User: The target is an SCP2 domain-containing protein from Bacillales: MIGMGRLLFELGERLQGKAHLQFITAGWERSIRIVVDDSPSQWQLTIAKGVASWDVWTEEQPADLIIRGAEKQMQMLFGGDELVYVLAKEKVHIAGPLRDQLKLDAILRLTCR

The starting binder is a nanobody, with residues numbered sequentially along each chain: QVQLQESGGGLVQAGGSLRLSCAASGTVSRINSAGWYRQAPGKERELVAGIISNGETFYADSVKSRFTISRDNAKNTVYLQMNSLKPEDTAVYYCAAVIIGRDYGYYWGQGTQVTVSS

A model of the two together, with the target as the first chain:
Amino acid sequence: MIGMGRLLFELGERLQGKAHLQFITAGWERSIRIVVDDSPSQWQLTIAKGVASWDVWTEEQPADLIIRGAEKQMQMLFGGDELVYVLAKEKVHIAGPLRDQLKLDAILRLTCR
Amino acid sequence: QVQLQESGGGLVQAGGSLRLSCAASGTVSRINSAGWYRQAPGKERELVAGIISNGETFYADSVKSRFTISRDNAKNTVYLQMNSLKPEDTAVYYCAAVIIGRDYGYYWGQGTQVTVSS
Repeated sequence: MIGMGRLLFELGERLQGKAHLQFITAGWERSIRIVVDDSPSQWQLTIAKGVASWDVWTEEQPADLIIRGAEKQMQMLFGGDELVYVLAKEKVHIAGPLRDQLKLDAILRLTCR
Repeated sequence: QVQLQESGGGLVQAGGSLRLSCAASGTVSRINSAGWYRQAPGKERELVAGIISNGETFYADSVKSRFTISRDNAKNTVYLQMNSLKPEDTAVYYCAAVIIGRDYGYYWGQGTQVTVSS
């Protein structure tokens, strides 16, 4: 199991490597707070202009979506395997506007290998 | 125009050291995170090391303890110190970085050759 920082870094590369992802992320700029149940750190993932960036979350940073779950589920969710992603999605909690959740789901499935 | 420029590559004997640099130019915006990738002839590109915004670092198992990634935020530059080099480290090394702010984007350098002779 790799650290969250590396996991998100590799996700960012996969987003860059697929031209159709550049298209579907055009004009969609959102922040996602990632709450890892078994870790003291929380993460903020930002997807904007077809690029993912991230940092350790602080209280001053509002988020459009929140994903909560154990670190193992985060590994499965962001690791780039579509079958594993589908399983993990049922084990994490995702909060935020439904249309943004559906867009994020499409993005994450399309970043899978 | 934002550009990442790698430098520091070259030919070195096994057991030697090299320090690669990756400088972001054409922007005042800061590197959020960066990584070094390498690709040997006939092989897939692999992530070698990365550094994220909070200073946390990570490494491929094949280079752990021998390579060190670091950054100088004032110079907007990322470094890869490569010690105890082996012939199997021979590859083109690429820098990639996420830049945030006005020049938000994901950028790649053009690569620098590292050749380790036995």

Model: Every structure and binding effect discussed here is computed, not measured.

User: What does N32D do in the binder's CDR1?

Model: It is predicted to weaken binding greatly. N32 hydrogen-bonds to the backbone of target W54, while the aspartate mutant has no reliable pose. Aspartate lacks the amide's hydrogen-bond donor and brings negative charge near target D55, either of which might hurt. The starting design stays.

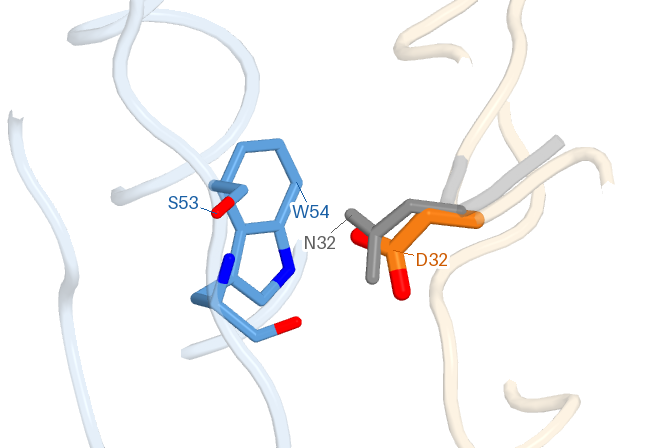
N32D overlaid on the earlier pose beside target S53 and W54, with the old side chain gray, the new one orange and target residues blue. In every panel, a dashed line is a polar contact in that particular model; only those that persist from model to model count as bonds in the text.

User: And Y106N, in CDR3?

Model: This edit is predicted to weaken binding and is dropped. Y106 rests against target E13, Q16 and V51. Asparagine keeps the last two and hydrogen-bonds to Q16, but loses E13, and contacts with target E10, K49 and V56 disappear elsewhere. A small amide probably cannot replace the ring's broad surface.

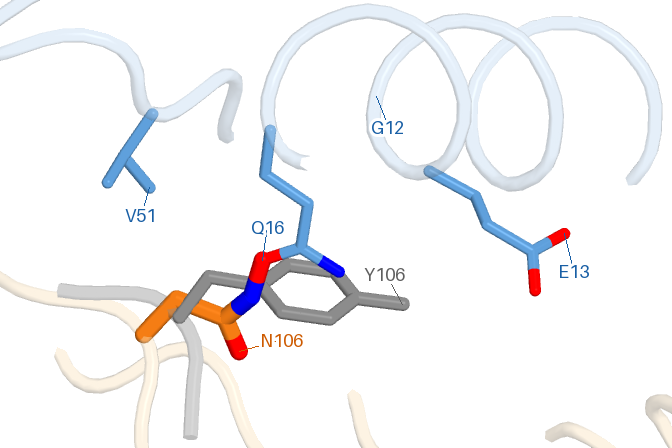
Y106N with target G12, E13, Q16 and V51.

User: What about S33R with Y104P?

Model: Predicted binding is about the same, so neither is kept. In CDR1, S33 touches target F9 and W54. Arginine retains both, adding a salt bridge to E13 and hydrogen bonds to the G12 and A52 backbones. In CDR3, proline gives up the tyrosine's packing on target A48, K49, V51 and S53 and its hydrogen bonds to the last two. Gains and losses may cancel.

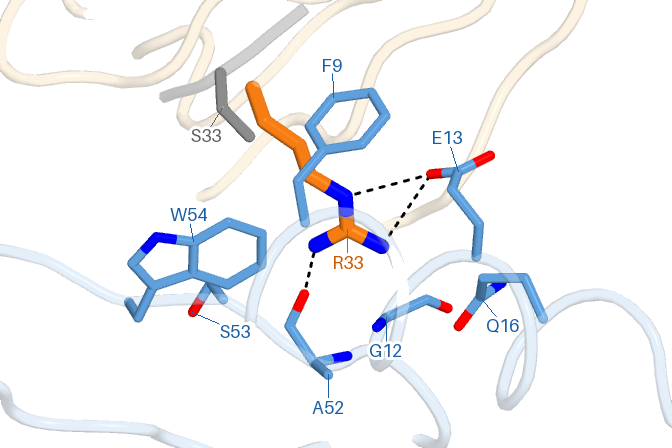
S33R with target F9, G12, E13, Q16, A52, S53 and W54.

User: How does N32P with Y104H compare?

Model: The pair leaves predicted binding essentially unchanged and is not adopted. Proline trades the hydrogen bond to target W54 for contact with D55. Histidine, another polar ring, preserves the tyrosine's hydrogen bonds to target V51 and S53, while touching T46 instead of A48 and K49.

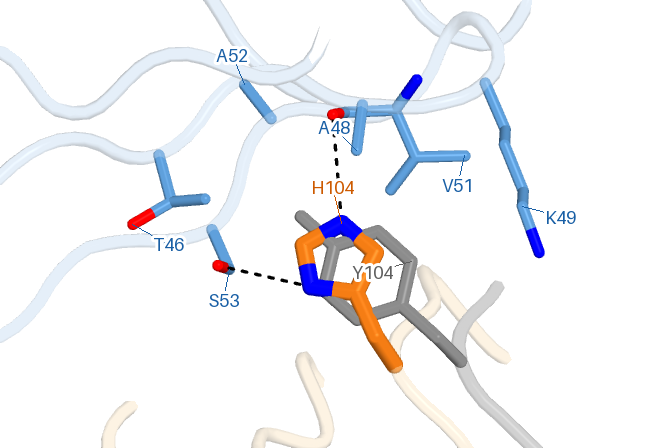
Y104H with target T46, A48, K49, V51, A52 and S53.

User: What happens with G105E in CDR3?

Model: It is predicted to weaken binding sharply, and the starting design remains. Both residues only graze target V51, so their own contacts explain little. Elsewhere, binder Y104 loses target A48 and K49, and binder I52 loses W54. Negative charge may be unwelcome here.

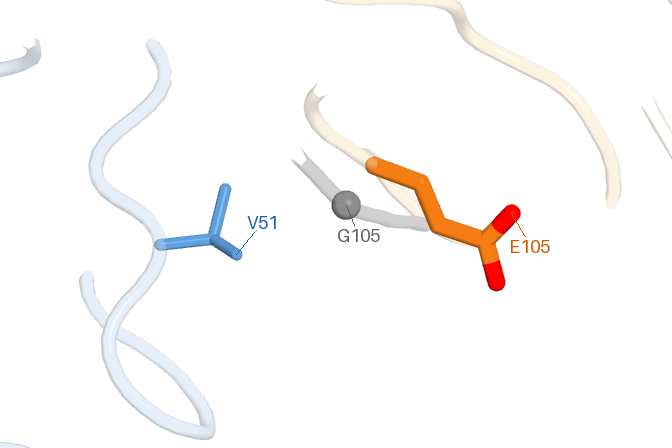
G105E with target V51.

User: And I100T, in the same loop?

Model: No real change in binding is predicted, so I100 stays. Isoleucine and threonine alike just brush target S53, which may be why the smaller, more polar side chain matters little.

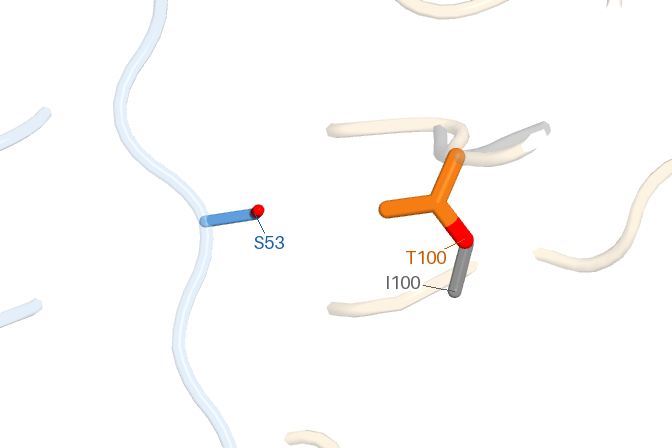
I100T with target S53.

User: What does I52S do in CDR2?

Model: It is predicted to strengthen binding, and this mutant becomes the best design so far. Isoleucine packs against target G5, W43 and W54, and serine keeps all but W43. Binder S53 gains a hydrogen bond to target W54, while binder N32 and V98 reach target S53 and V51. Less bulk may let the loops settle closer to the target's strands.

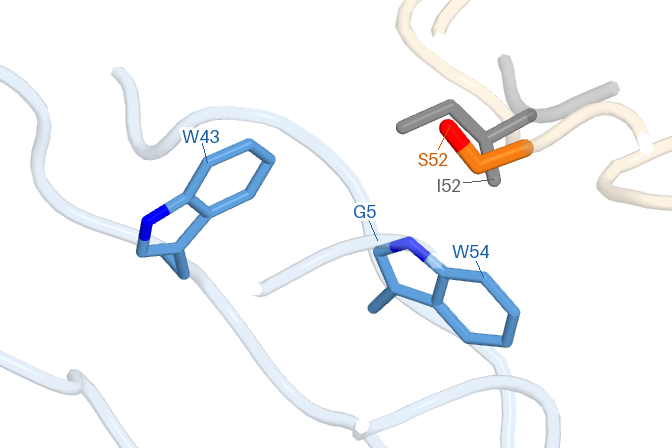
I52S with target G5, W43 and W54.

User: What if S33V is added to that?

Model: The edit is predicted to weaken binding, so it is set aside. Valine touches target F9 and W54 just as serine does, but binder S53 loses its hydrogen bonds to W54 and binder N32 leaves target S53. In this setting, the branched side chain may disturb its neighbors' fit.

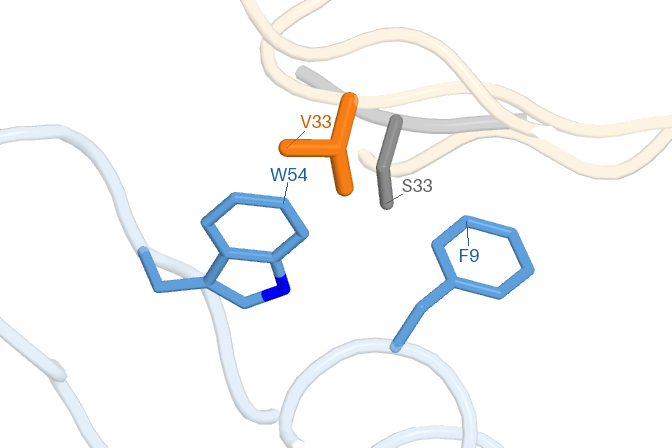
S33V with target F9 and W54.

User: How about F58N with I100F?

Model: Together they are predicted to weaken binding greatly, and both are discarded. F58, in CDR2, lies against R6 and F9 on the target's helix, while I100 hardly reaches the target. The mutant has no dependable pose. Losing the aromatic ring at 58 is a plausible cause, but added bulk at 100 could contribute.

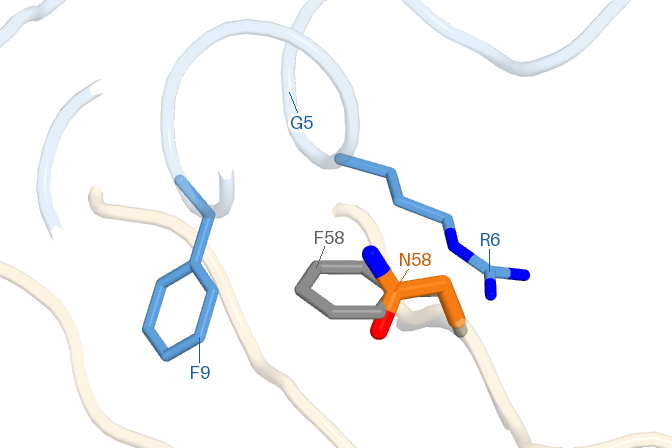
F58N overlaid on the earlier pose beside target G5, R6 and F9.

User: And S33V together with G105K?

Model: This pair is predicted to strengthen binding, and both edits join I52S in the best design so far. The pose shifts, and valine adds target S53 to the serine's contacts with F9 and W54. Binder R45 forms a salt bridge with target E13, and binder S52 hydrogen-bonds to D55, while binder N32 and S53 lose their bonds to the W54 backbone.

Since S33V alone fares worse, lysine appears to make the difference alongside it, although it only grazes target V51, as glycine does. Its positive charge may suit a site with several acidic residues, which would also fit the result for G105E.

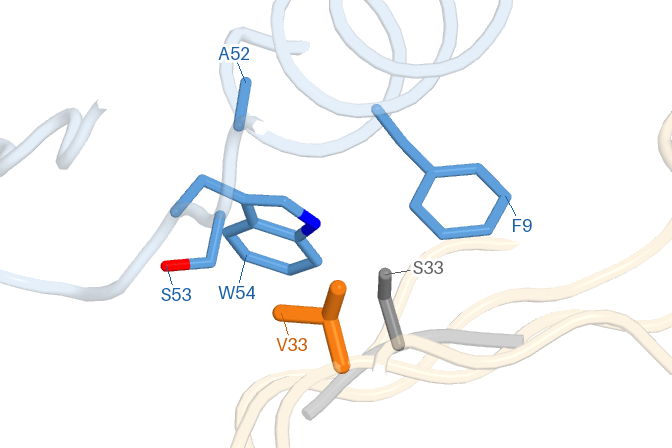
S33V with target F9, A52, S53 and W54.

User: What do V98L and Y106F do in CDR3?

Model: They are predicted to weaken binding substantially and are not kept. V98 contacts target V51, and Y106 now covers target F9, E13 and Q16. In the mutant, leucine meets target A106 and phenylalanine meets L110, a different patch altogether. Extra bulk at 98 or the missing hydroxyl at 106 could be responsible.

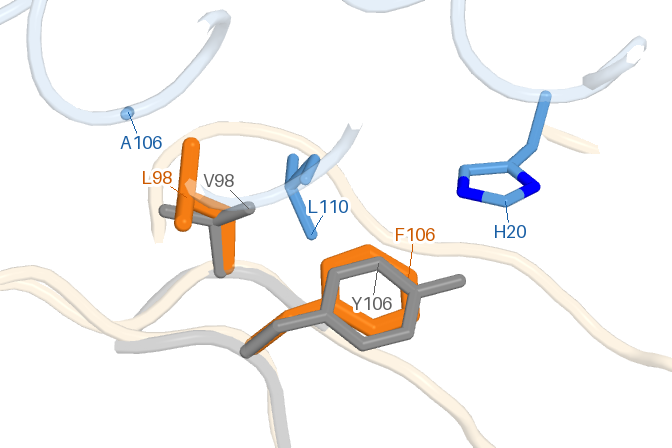
V98L and Y106F, with the earlier binder overlaid on the new pose, beside target H20, A106 and L110.

User: What about F58S?

Model: This edit is predicted to weaken binding severely, so F58 stays. Its ring now contacts target G5, R6, F9 and W54, and with serine no credible pose emerges. The ring probably anchors the binder by filling a largely hydrophobic space between helix and strand.

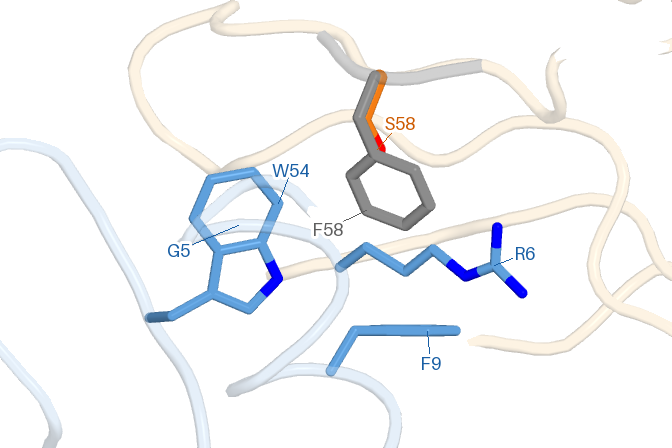
F58S overlaid on the earlier pose beside target G5, R6, F9 and W54.

User: And S52M with Y106L?

Model: The combination is predicted to weaken binding greatly and is dropped. S52 sits against target W54 and hydrogen-bonds to D55, while Y106 spans target F9, E13 and Q16. The mutant's placement is uncertain. Methionine restores bulk and removes a hydroxyl, and leucine removes a ring, but their effects cannot be separated.

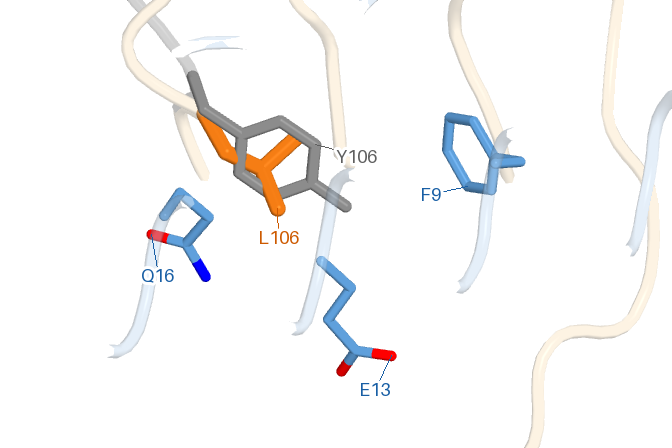
Y106L overlaid on the earlier pose beside target F9, E13 and Q16.

User: How does E56N in CDR2 fare?

Model: It is predicted to strengthen binding and enters the best design so far. Glutamate touches target W43, W54 and V56. Asparagine gives up W43, keeps the other two and hydrogen-bonds to target D55. The gain likely comes from replacing a negative charge near that aspartate with a hydrogen-bond donor.

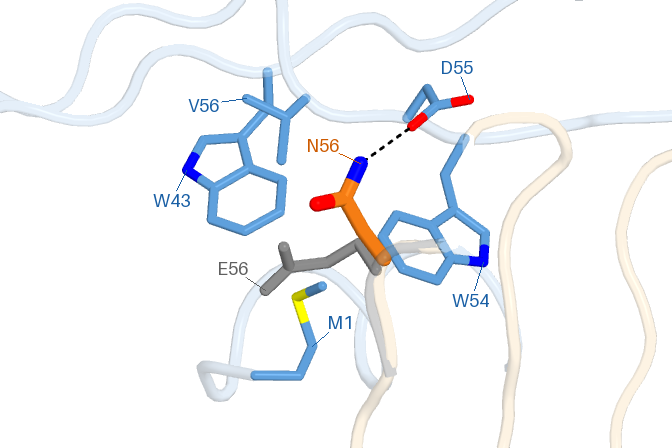
E56N with target M1, W43, W54, D55 and V56.

User: What does Y106Q do?

Model: Glutamine is predicted to weaken binding by a wide margin, so tyrosine remains. The ring lies across target F9, E13 and Q16, and the mutant cannot be placed reliably. As with asparagine, an amide seems a poor substitute for a flat aromatic face.

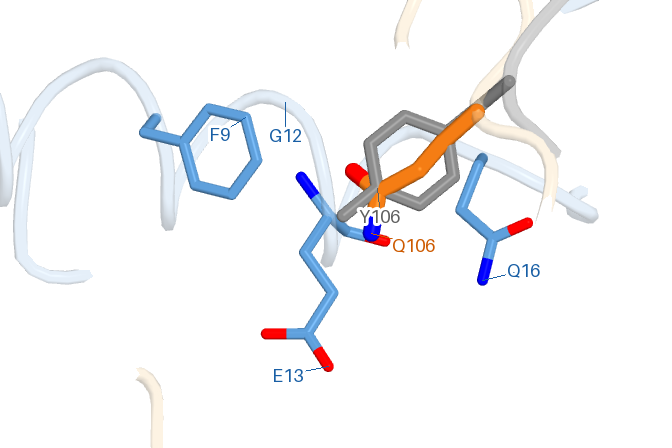
Y106Q overlaid on the earlier pose beside target F9, G12, E13 and Q16.

User: And F58W?

Model: It is predicted to weaken binding greatly and is not adopted. Of phenylalanine's partners, target G5, R6, F9 and W54, tryptophan retains only R6, and it picks up G3. Binder N56 also loses target W54. The double ring seems too large for this space, so being aromatic is not enough.

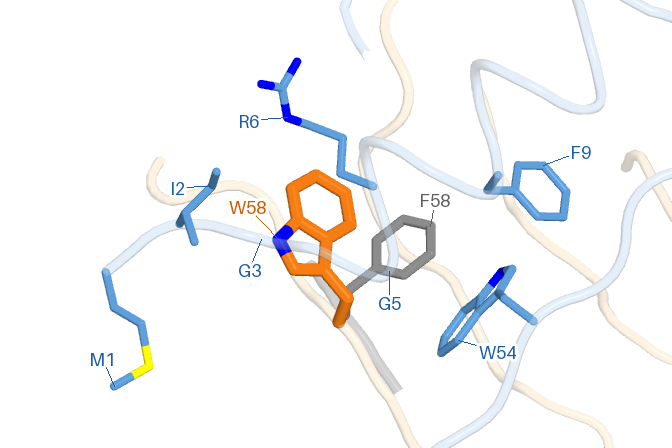
F58W with target M1, I2, G3, G5, R6, F9 and W54.

User: What happens with N56D?

Model: This edit is predicted to weaken binding sharply, and N56 stays. Aspartate still packs against target W54 and V56, but the hydrogen bond to D55 gives way to two negative charges close together. Since asparagine and aspartate are nearly the same shape, repulsion is the likely cause, consistent with asparagine also outdoing glutamate.

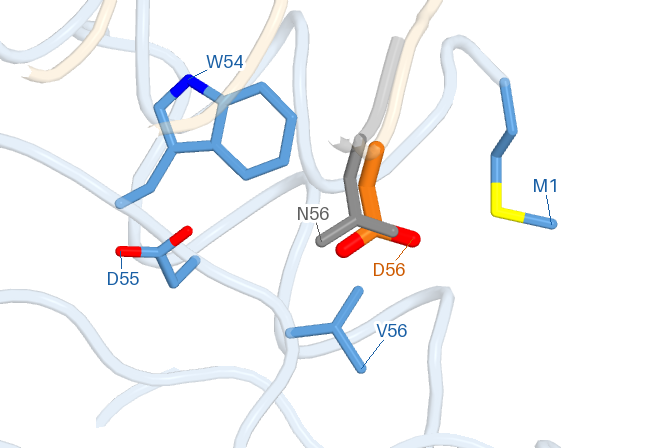
N56D with target M1, W54, D55 and V56.

User: And Y106D?

Model: It is predicted to weaken binding greatly and is discarded. Tyrosine contacts target F9, E13 and Q16, whereas the aspartate mutant yields no trustworthy pose. Losing the ring probably hurts, and a negative charge beside E13 may add to the cost.

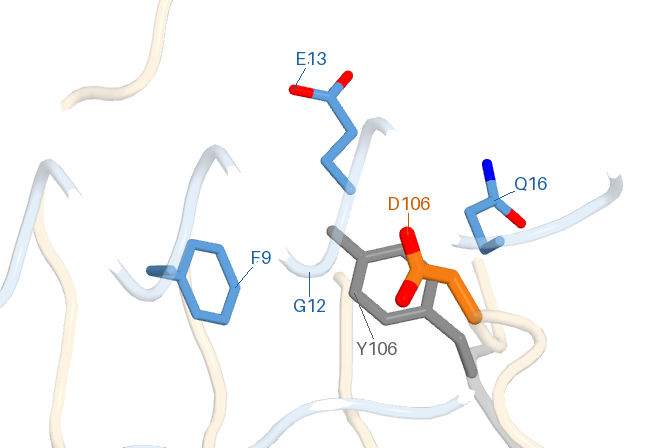
Y106D overlaid on the earlier pose beside target F9, G12, E13 and Q16.

User: Which design is best overall, and what does this target want from a binder?

Model: The best carries S33V, I52S, E56N and G105K, and is predicted to bind far more strongly than the starting design, with a confidently modelled interface.

Its sequence is: QVQLQESGGGLVQAGGSLRLSCAASGTVSRINVAGWYRQAPGKERELVAGISSNGNTFYADSVKSRFTISRDNAKNTVYLQMNSLKPEDTAVYYCAAVIIGRDYKYYWGQGTQVTVSS

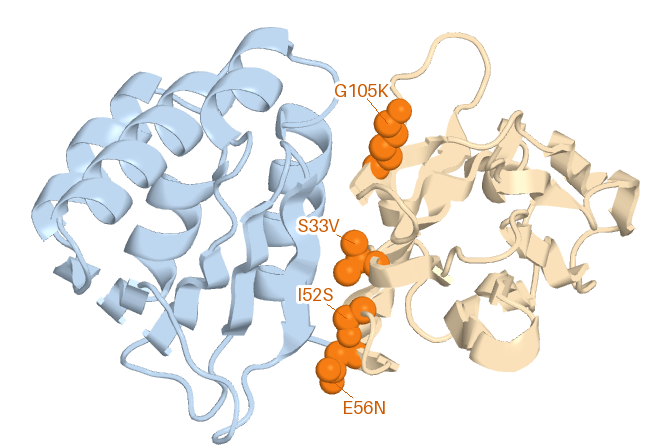
The final complex, with the target pale blue, the binder pale orange and the side chains that differ from the start as orange spheres.

The predictions favor aromatic packing against the target's helix. Binder F58 fits among target G5, R6, F9 and W54, where serine seems too small and tryptophan too large. Binder Y106 covers target F9, E13 and Q16, and every mutant that replaces it fares worse. Framework residues Y37, L47 and W108 add contacts across target F9, E10 and E13.

Around target D55, the predictions favor small, neutral hydrogen-bond donors, supplied by binder S52, N54 and N56. Binder V98 and Y104 meet target V51, though position 104 tolerates change in the pairs tried, and peripheral position 100 accepts threonine. Valine at binder position 33 packs on target F9, S53 and W54, but is favored only in company with K105.

The changes to avoid, by these predictions, are resizing F58, removing the ring of Y106, and placing acidic side chains at binder positions 32, 56, 105 or 106.